# Tuning a nanobody against a bacterial rhodanese-like protein

The starting design was a 123-residue nanobody with no well-defined way of sitting on its target, a bacterial rhodanese-like domain-containing protein. All structures and binding effects described here were computed, and none has been tested experimentally.

Target sequence: MLIVDTMPKKDSYDKEHIPGAVQFEFPIEEMKEMSAEQQAAFGKLLGADKARLIVVYCGFPKCGRSHNGAVWAKKLGYANVVRYVGGIKAWNEADYPVAKEQ

Starting nanobody: QVQLQESGGGLVQAGGSLRLSCTASGRTSDILIMGWFRQAPGKDREFVAAIFWPDGSTDNAGSVKGRFTISRDNAKNTVYLQMNSLKPEDTAVYYCAAHVIPSSARNYYFFYWGQGTQVTVSS

Here is the predicted structure of the unmutated complex.
């Protein structure tokens, strides 16, 4: 399994993320196109195992970032993609531990 | 250090229903996700449904939406998969899975599988 935080690195991920999550920023608005360079970078992050469970999340239930992350992971051929819709807000409200980069 | 025990599989006619259960034991306080995968003969293991422990939110594979419902009993560390309107294509070994993030190791997570329970849907 791989957990992907879809929020900005400096303003969000570095300060607080789900333990073990990797980071790849997606925009809030629908991402209809993704450049070949961005697709290669995202595919490298997700790894060679197209059957692994990919969990994407962002800040809260209506955040579009994780929707974009899920759509593009599926377009890249990853068969098992799930959104954690509650995001970091629901994680914090349940008092689960967080990680930070420092 | 988490053990998963599935139950509730069996033989059922098309259109029928089954309810699967999976109980987690051991170090269960750090469970993030519990859910179900299945593997049909000659196919790769595929995601069926998951429930996120912090807020109880759920996600289902498109192939089972409207027919399968995942739920939990938080006090028993148990998840359920209610399978309605079963089709022969649902025939598979169903595996319970848990993702655990140890409180002492914030940058690590573990993935545990059950032994599987056979579901067979006859036409």
């Amino acid at each position: 399994m791989l957990i992907v935080d879809t929020m900005p690195k400096k303003d969000s991920y570095d300060k607080e993320h789900i333990p073990g999550a990797v980071q790849f920023e997606f925009p809030i608005e629908e991402m209809k196109e993704m450049s070949a360079e961005q697709q290669a970078a995202f595919g490298k992050l997700l790894g060679a195992d197209k059957a692994r469970l990919i969990v994407v999340y962002c800040g809260f239930p209506k955040c579009g970032r994780s929707h974009n992350g899920a759509v593009w992971a599926k377009k890249l051929g990853y068969a098992n993609v799930v959104r954690y819709v509650g995001g970091i807000k629901a994680w914090n409200e349940a008092d689960y531990p967080v990680a930070k980069e420092q | 250090q988490v053990q998963l025990q599935e139950s509730g599989g069996g033989l059922v006619q098309a259109g029928g229903s089954l309810r699967l259960s999976c109980t987690a034991s051991g170090r269960t306080s750090d469970i993030l996700i519990m859910g179900w995968f299945r593997q049909a003969p000659g196919k790769d293991r595929e995601f069926v449904a998951a429930i996120f422990w912090p807020d109880g939110s759920t996600d289902n594979a498109g192939s089972v939406k409207g027919r399968f419902t995942i739920s939990r009993d938080n006090a028993k560390n148990t998840v359920y998969l209610q399978m309605n309107s079963l089709k022969p294509e649902d025939t598979a070994v169903y595996y319970c899975a848990a993702h655990v993030i140890p409180s002492s190791a914030r940058n690590y997570y573990f993935f545990y599988w059950g032994q599987g329970t056979q579901v067979t849907v006859s036409s």

Residues are numbered sequentially along each chain, without an antibody numbering scheme. Every substitution was made in the binder and compared with the reference, meaning the best design up to that point.

## 1. Ile101→Phe/Tyr108→Arg

Both positions lie in CDR3, and without a settled starting pose, neither had identifiable partners. The binder with this pair was predicted to outbind the starting design, and it became the reference.

Phe101 rested against target Pro19, while Arg108 found no consistent partner. Aromatic rings stack well on proline, which makes Phe101 a plausible anchor, although the two substitutions were never separated.

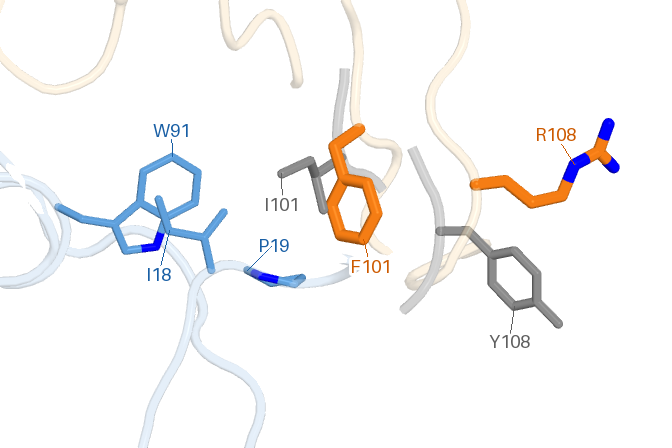
Ile101→Phe/Tyr108→Arg near target Ile18, Pro19 and Trp91, with old side chains in gray, new ones in orange and target residues in blue. Only one of the repeated predictions is pictured each time, with dashes for its possible hydrogen bonds; the text follows the consensus of the predictions, so the two can differ.

## 2. Tyr109→Ser

Tyr109 in CDR3 lay against target Met1 and Ile3 and hydrogen-bonded to the backbone of Pro19. With serine here, predicted affinity decreased, and the reference stayed.

The binder no longer had a reliable pose. Serine keeps a hydroxyl, but probably could neither reach the same backbone nor cover the hydrophobic side chains.

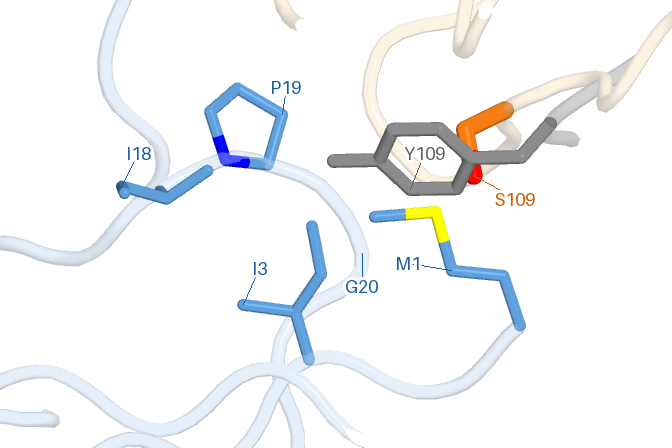
Tyr109→Ser beside target Met1, Ile3, Ile18, Pro19 and Gly20.

## 3. Arg106→Ser

Arg106, also in CDR3, had no lasting contact with the target. Judged against the reference, serine conferred essentially no change in modeled binding and was not kept.

Ser106 was equally unengaged, suggesting that neither length nor positive charge mattered much here.

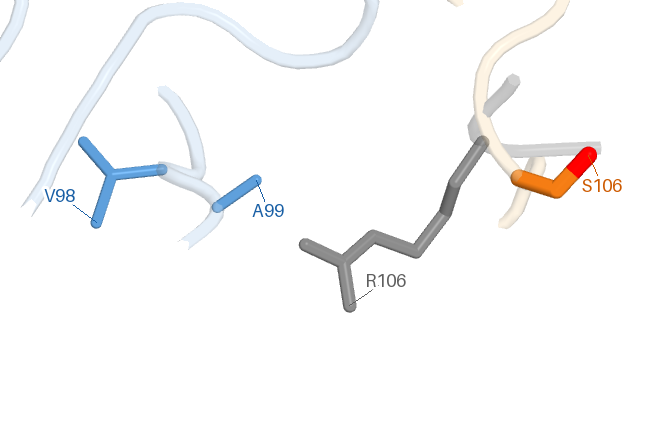
Arg106→Ser with target Val98 and Ala99.

## 4. Leu32→Arg/Arg106→Tyr

Leu32 in CDR1 leaned on target Trp91, while Arg106 had no regular partner. In the predictions, this variant looked like neither a better nor a worse binder, so the reference stood.

Arg32 touched target Trp91 and Tyr96, and Tyr106 stayed uninvolved. Binder Phe47 and Phe101 picked up target Leu53 and Ile3, respectively, while binder Asp55 and His99 let go of target Tyr84 and Leu53. The hydrogen bond from binder Tyr109 moved from target Pro19 to the Met1 backbone. These gains and losses may have canceled out.

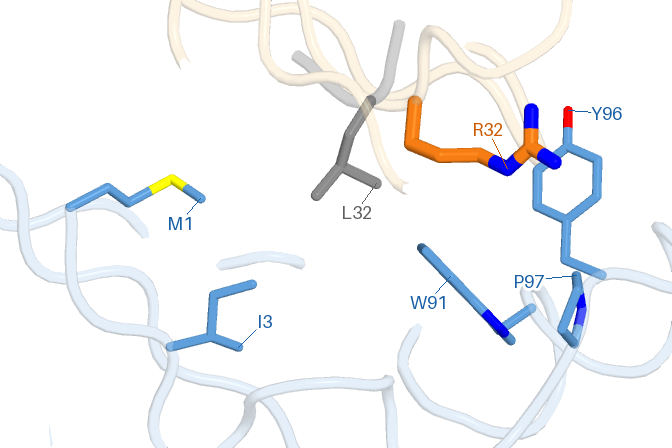
Leu32→Arg among target Met1, Ile3, Trp91, Tyr96 and Pro97.

## 5. Tyr109→Met

This substitution replaced the ring that covered target Met1 and Ile3 and bonded to the Pro19 backbone. For this variant, the computed strength of binding shrank, and Tyr109 was retained.

Again the pose became uncertain. Methionine is hydrophobic but flexible, and it cannot donate a side-chain hydrogen bond. Together with the serine result, this suggested that neither a short polar group nor a greasy chain could stand in for tyrosine.

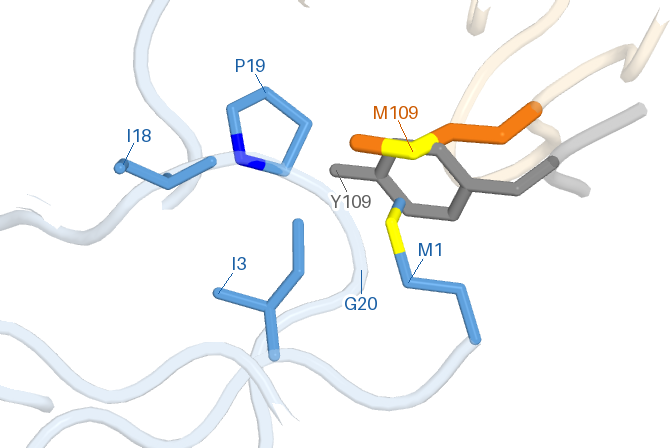
Tyr109→Met beside target Met1, Ile3, Ile18, Pro19 and Gly20.

## 6. Phe111→Leu

Phe111, near the end of CDR3, made no persistent contact with the target. The binder with leucine was predicted to outbind the reference and took its place.

Leu111 had no steady partner either, and binder His99 lost its contact with target Leu53. The contacts did not explain the gain.

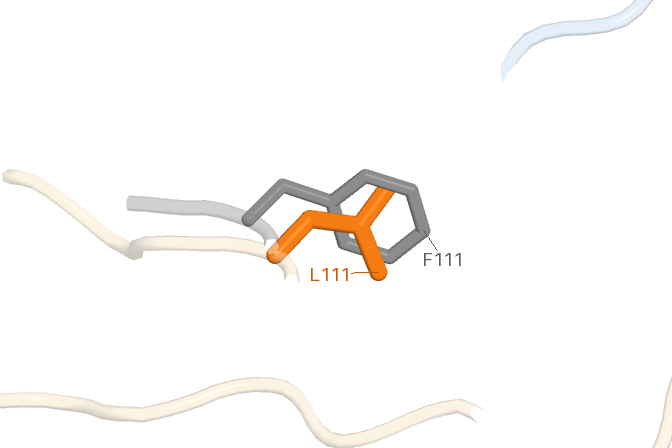
Phe111→Leu, with no target residue close enough to be drawn.

## 7. Phe52→Asp

Phe52 in CDR2 lay across target Val55, Val82, Arg83 and Tyr84, all in strands. As a result of this substitution, predicted affinity decreased sharply, and the design was dropped.

No dependable pose remained. A short, charged side chain probably could not cover this largely hydrophobic patch, and burying a carboxylate is costly, even near an arginine.

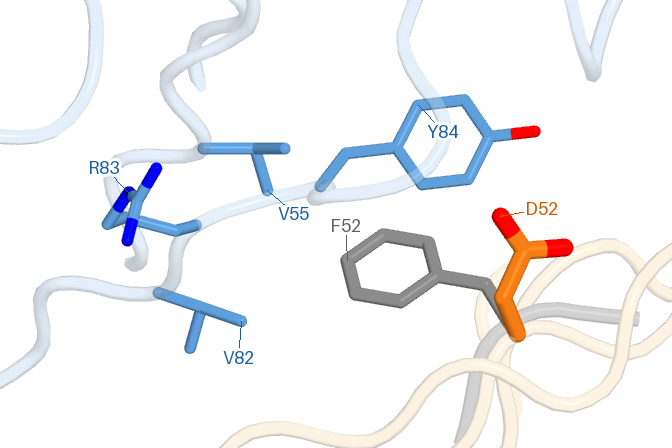
Phe52→Asp, overlaid on the reference pose, with target Val55, Val82, Arg83 and Tyr84.

## 8. Trp53→Gly/Ala105→Gly

Trp53 in CDR2 only grazed target Tyr96, and Ala105 in CDR3 had no stable contact. Judged against the reference, the pair conferred diminished binding in the model and was set aside.

Gly53 still brushed target Tyr96, and Gly105 remained free. Target Leu53 gained binder His99 as a partner but lost framework Phe37. Glycine may have loosened a loop, though this design could not show which substitution was responsible.

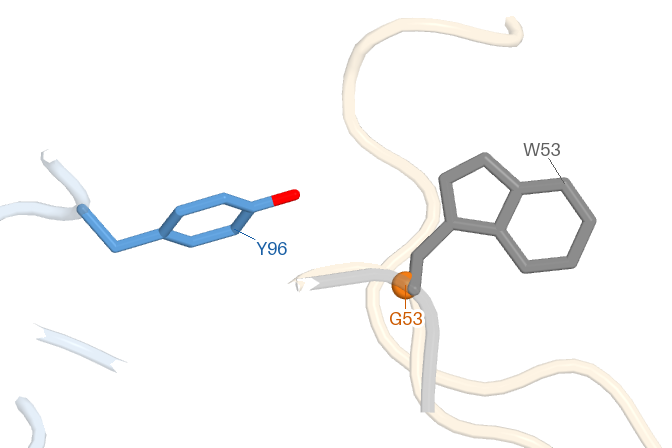
Trp53→Gly next to target Tyr96.

## 9. Leu32→Val/Ala105→Gly

Leu32 now sat against both Trp91 and Tyr96 of the target, while Ala105 remained unengaged. This variant looked like a better binder in the predictions and became the reference.

Val32 kept both aromatic partners, and Gly105 gained none. The shorter, branched valine might have fitted more neatly, or glycine might have eased CDR3, but the contacts did not distinguish these possibilities.

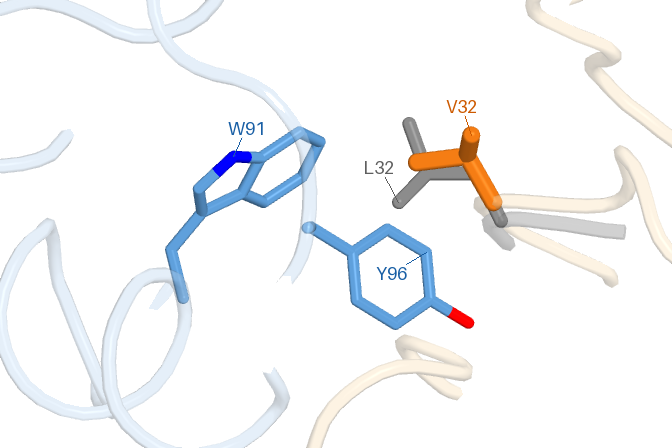
Leu32→Val against target Trp91 and Tyr96.

## 10. Asp30→Ser/His99→Leu/Asn107→Gly

Asp30 in CDR1 had no consistent partner. In CDR3, His99 rested on target Met1, and Asn107 skimmed target Pro19 and Gly20. For this variant, the predicted strength of binding grew, and all three substitutions were carried forward.

Leu99 stayed on Met1, while Ser30 and Gly107 had no steady contacts. Binder Asp59 gained packing against target Arg83, and binder Ile33 left Met1. Leucine is a natural neighbor for a nonpolar methionine, but its share of the gain was not isolated.

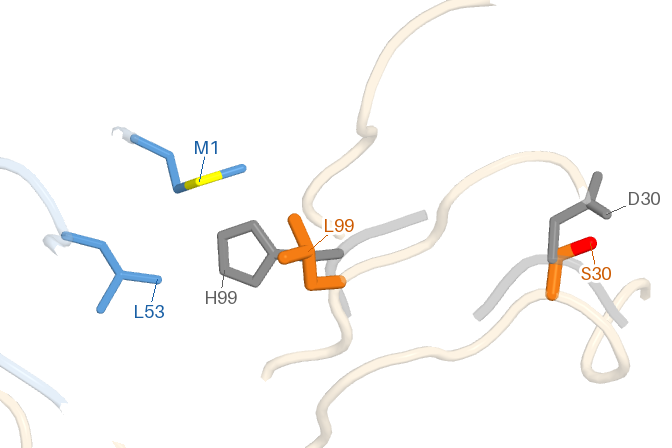
His99→Leu and Asp30→Ser, shown with target Met1 and Leu53.

## 11. Trp53→Gly

Here Trp53, still only at the edge of target Tyr96, was replaced on its own. The binder with glycine was predicted to underperform the reference, so tryptophan stayed.

The faint contact survived, but the backbone hydrogen bond from binder Ile31 to target Tyr96 disappeared. Design 8 had fallen short without that particular loss, so a broader explanation seemed likelier: Trp53 may have helped hold the surrounding loops in shape.

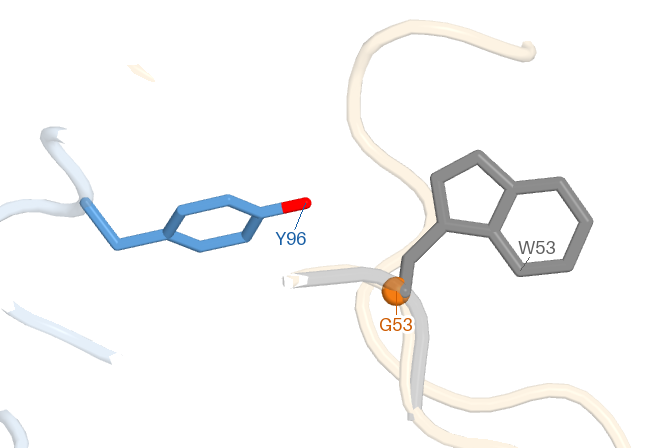
Trp53→Gly on its own, next to target Tyr96.

## 12. Phe52→Lys/Pro54→Gly/Asp59→Ser

All three positions belong to CDR2. Phe52 covered the target's strand patch, Pro54 nestled against target Trp91 and Tyr96, and Asp59 touched target Val82 and Arg83 while hydrogen-bonding to the Arg83 backbone. With these substitutions, computed affinity fell steeply, and none was kept.

The binder could no longer be placed with confidence. Putting a charge on a hydrophobic patch, removing proline's rigidity and shortening a hydrogen-bonding side chain could each have contributed.

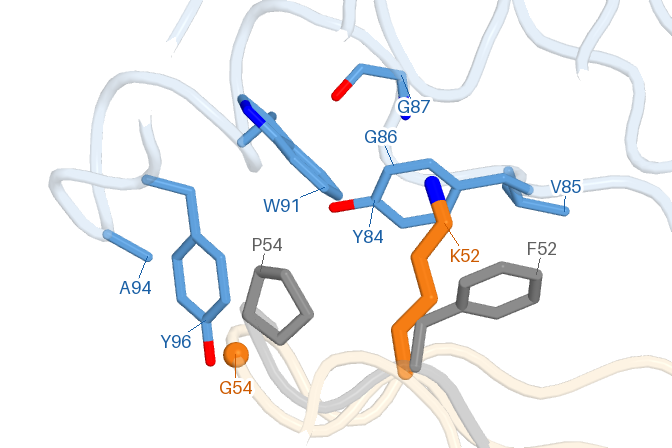
Phe52→Lys/Pro54→Gly, overlaid on the reference pose, with target residues including Tyr84, Trp91, Ala94 and Tyr96.

## 13. Ile33→Leu

Ile33 in CDR1 made only glancing contact with target Val55. Judged against the reference, leucine conferred improved binding in the model and was adopted.

Leu33 was just as marginal, but binder Leu111 now reached target Leu53. Meanwhile, binder Val32 and Asp55 lost their contacts with target Tyr96 and Tyr84, respectively. Moving the side chain's branch point may have let the interface settle differently, making the benefit indirect.

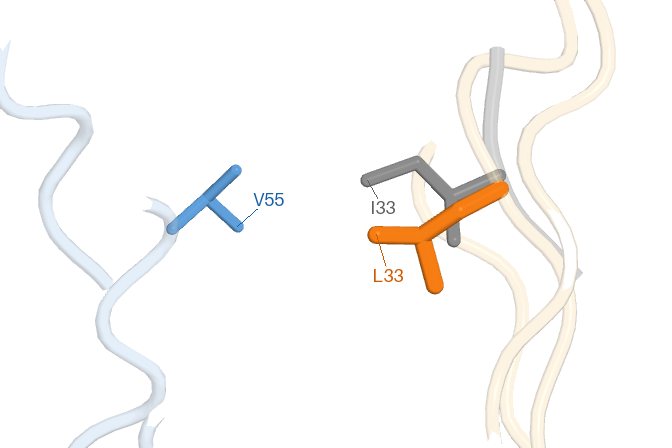
Ile33→Leu near target Val55.

## 14. Val32→Leu/Phe101→Leu/Ser103→Asp

Val32 lay on target Trp91. In CDR3, Phe101 touched target Pro19 and Pro97, and Ser103 just brushed Pro97. This variant looked like a much worse binder in the predictions and was discarded.

Leu32 kept Trp91, and binder Asp59 gained packing on target Val82. However, Leu101 lost Pro19 and hardly reached Pro97, while Asp103 had no steady partner. Losing a ring that spanned the prolines was a plausible cause, though the other substitutions may have shared the blame.

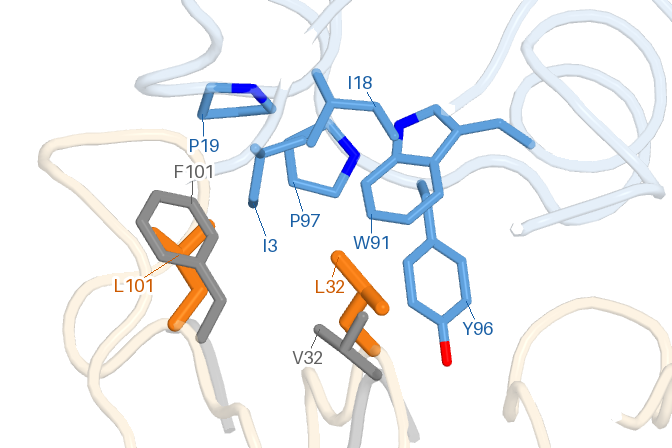
Val32→Leu/Phe101→Leu among target Ile3, Ile18, Pro19, Trp91, Tyr96 and Pro97.

## 15. Val32→Ala/Pro54→Asn/Gly56→Asp

Val32 and Pro54 both leaned on target Trp91, with Pro54 also meeting Tyr96. Gly56 in CDR2 had no regular contact. For this variant, the modeled strength of binding shrank, leaving the reference in place.

Asn54 hydrogen-bonded to target Tyr84 and the Ala90 backbone and packed against Ala94 and Tyr96. Ala32 scarcely reached Trp91, and Asp56 found no partner. Binder Phe101 traded target Pro19 for Trp91 and Tyr96, and binder Ile31 lost its backbone bond to Tyr96. The new polar contacts apparently could not make up for the disturbed packing.

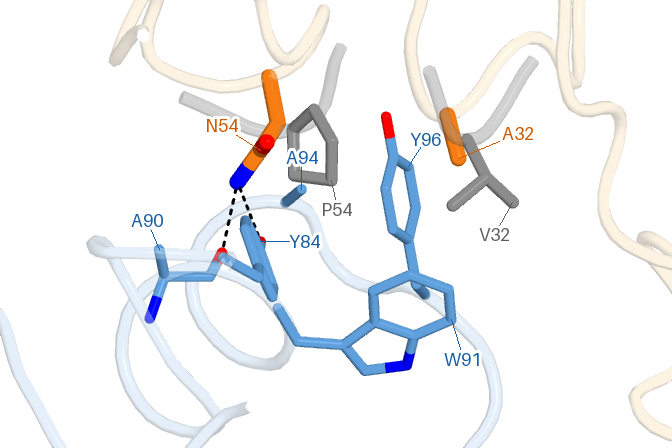
Pro54→Asn/Val32→Ala with target Tyr84, Ala90, Trp91, Ala94 and Tyr96.

## 16. Phe52→Leu

Phe52 still spanned target Val55, Val82, Arg83 and Tyr84. The binder with leucine was predicted to underperform the reference by a wide margin, and phenylalanine was retained.

Leu52 reached only Tyr84, and binder Tyr109 lost its packing on target Pro19. Since this uncharged replacement also fared badly, the patch appeared to need the breadth of a ring as well as hydrophobicity.

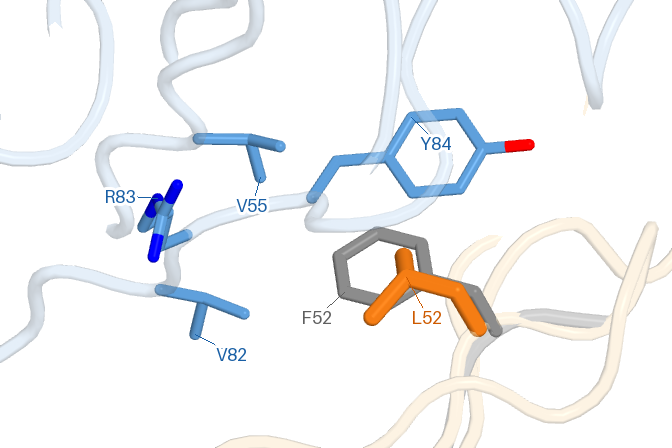
Phe52→Leu against target Val55, Val82, Arg83 and Tyr84.

## 17. Asp55→Leu

Asp55 in CDR2 sat against Ala90 in a target helix. As a result of this substitution, predicted affinity decreased sharply, and the reference was unchanged.

Leu55 still touched Ala90, and binder Pro54, Ser57 and Phe101 gained target Ala94, Val85 and Trp91, respectively. But Pro54 slipped off Trp91, and binder Ile31 lost its backbone bond to target Tyr96. Aspartate often stabilizes tight turns, so leucine may have distorted CDR2 at a cost the new contacts could not repay.

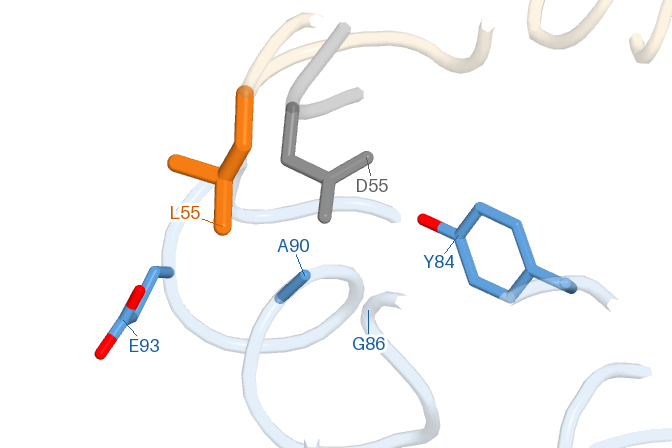
Asp55→Leu near target Tyr84, Gly86, Ala90 and Glu93.

## 18. Ser103→Thr/Tyr109→Phe

Ser103 lightly touched target Pro97, while Tyr109 packed against target Met1, Ile3 and Pro19 and bonded to the Pro19 backbone. Judged against the reference, the pair conferred diminished binding in the model and was not kept.

Thr103 had no lasting contact. Phe109 held on to Ile3 but shifted toward target Ile18 and Trp91, with no hydrogen bond. The hydroxyl may have been what tethered the ring, although an effect of Thr103 could not be excluded.

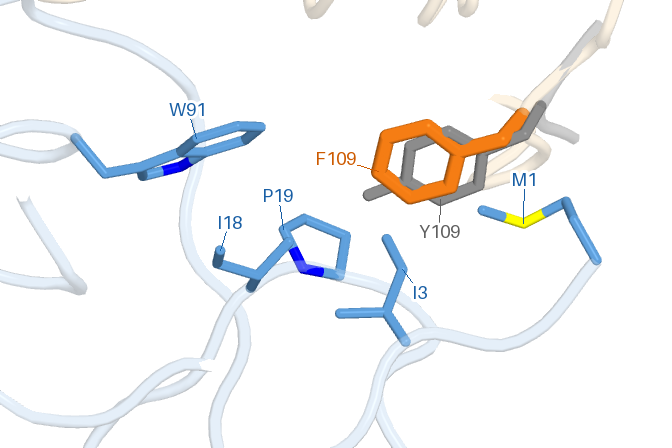
Tyr109→Phe among target Met1, Ile3, Ile18, Pro19 and Trp91.

## What this target wants

The best design overall was design 13, which had a confidently modeled interface and was predicted to bind far better than the start. It carried Asp30→Ser/Leu32→Val/Ile33→Leu in CDR1 and His99→Leu/Ile101→Phe/Ala105→Gly/Asn107→Gly/Tyr108→Arg/Phe111→Leu in CDR3.

Final nanobody: QVQLQESGGGLVQAGGSLRLSCTASGRTSSIVLMGWFRQAPGKDREFVAAIFWPDGSTDNAGSVKGRFTISRDNAKNTVYLQMNSLKPEDTAVYYCAALVFPSSGRGRYFLYWGQGTQVTVSS

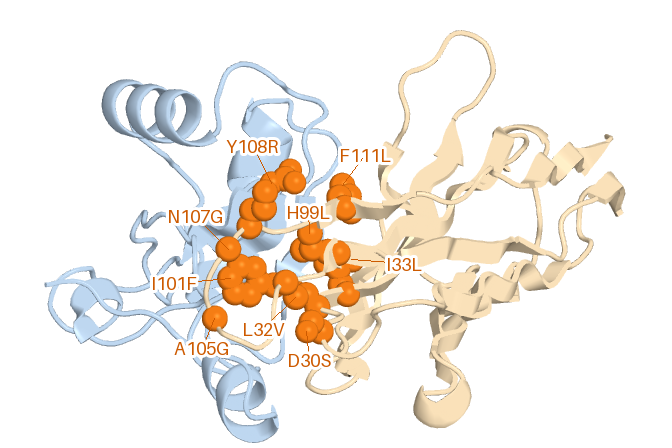
The final complex, with the target in pale blue, the binder in pale orange and side chains that differ from the start as orange spheres.

The predictions favored aromatic anchors on a largely hydrophobic surface. The clearest were binder Phe52, spread over target Val55, Val82, Arg83 and Tyr84, and binder Tyr109, which covered target Met1, Ile3 and Pro19 and bonded to the Pro19 backbone. Binder Phe101, between target Pro19 and Pro97, also looked valuable, though it was only ever changed alongside other residues.

Around these, the favored design used compact nonpolar side chains: Val32 on target Trp91, Pro54 on target Trp91 and Tyr96, Leu99 on target Met1, and Leu111 on target Leu53. Framework Phe37 packed against target Leu53 and Asn80, and framework Phe47 against target Asn80 and Val82. Hydrogen bonds ran from the backbones of binder Ile31 and Phe47 to target Tyr96 and Asn80, respectively, and from binder Asp59 to the target's Arg83 backbone.

The predictions argued against shrinking or charging position 52, replacing Tyr109, putting glycine at 53 or swapping Asp55 for leucine. Position 106 appeared tolerant, while leucine was preferred at 33 and 111 despite little direct contact when introduced. Overall, the models favored preserving the anchors and the loop shapes that presented them over simply adding contacts.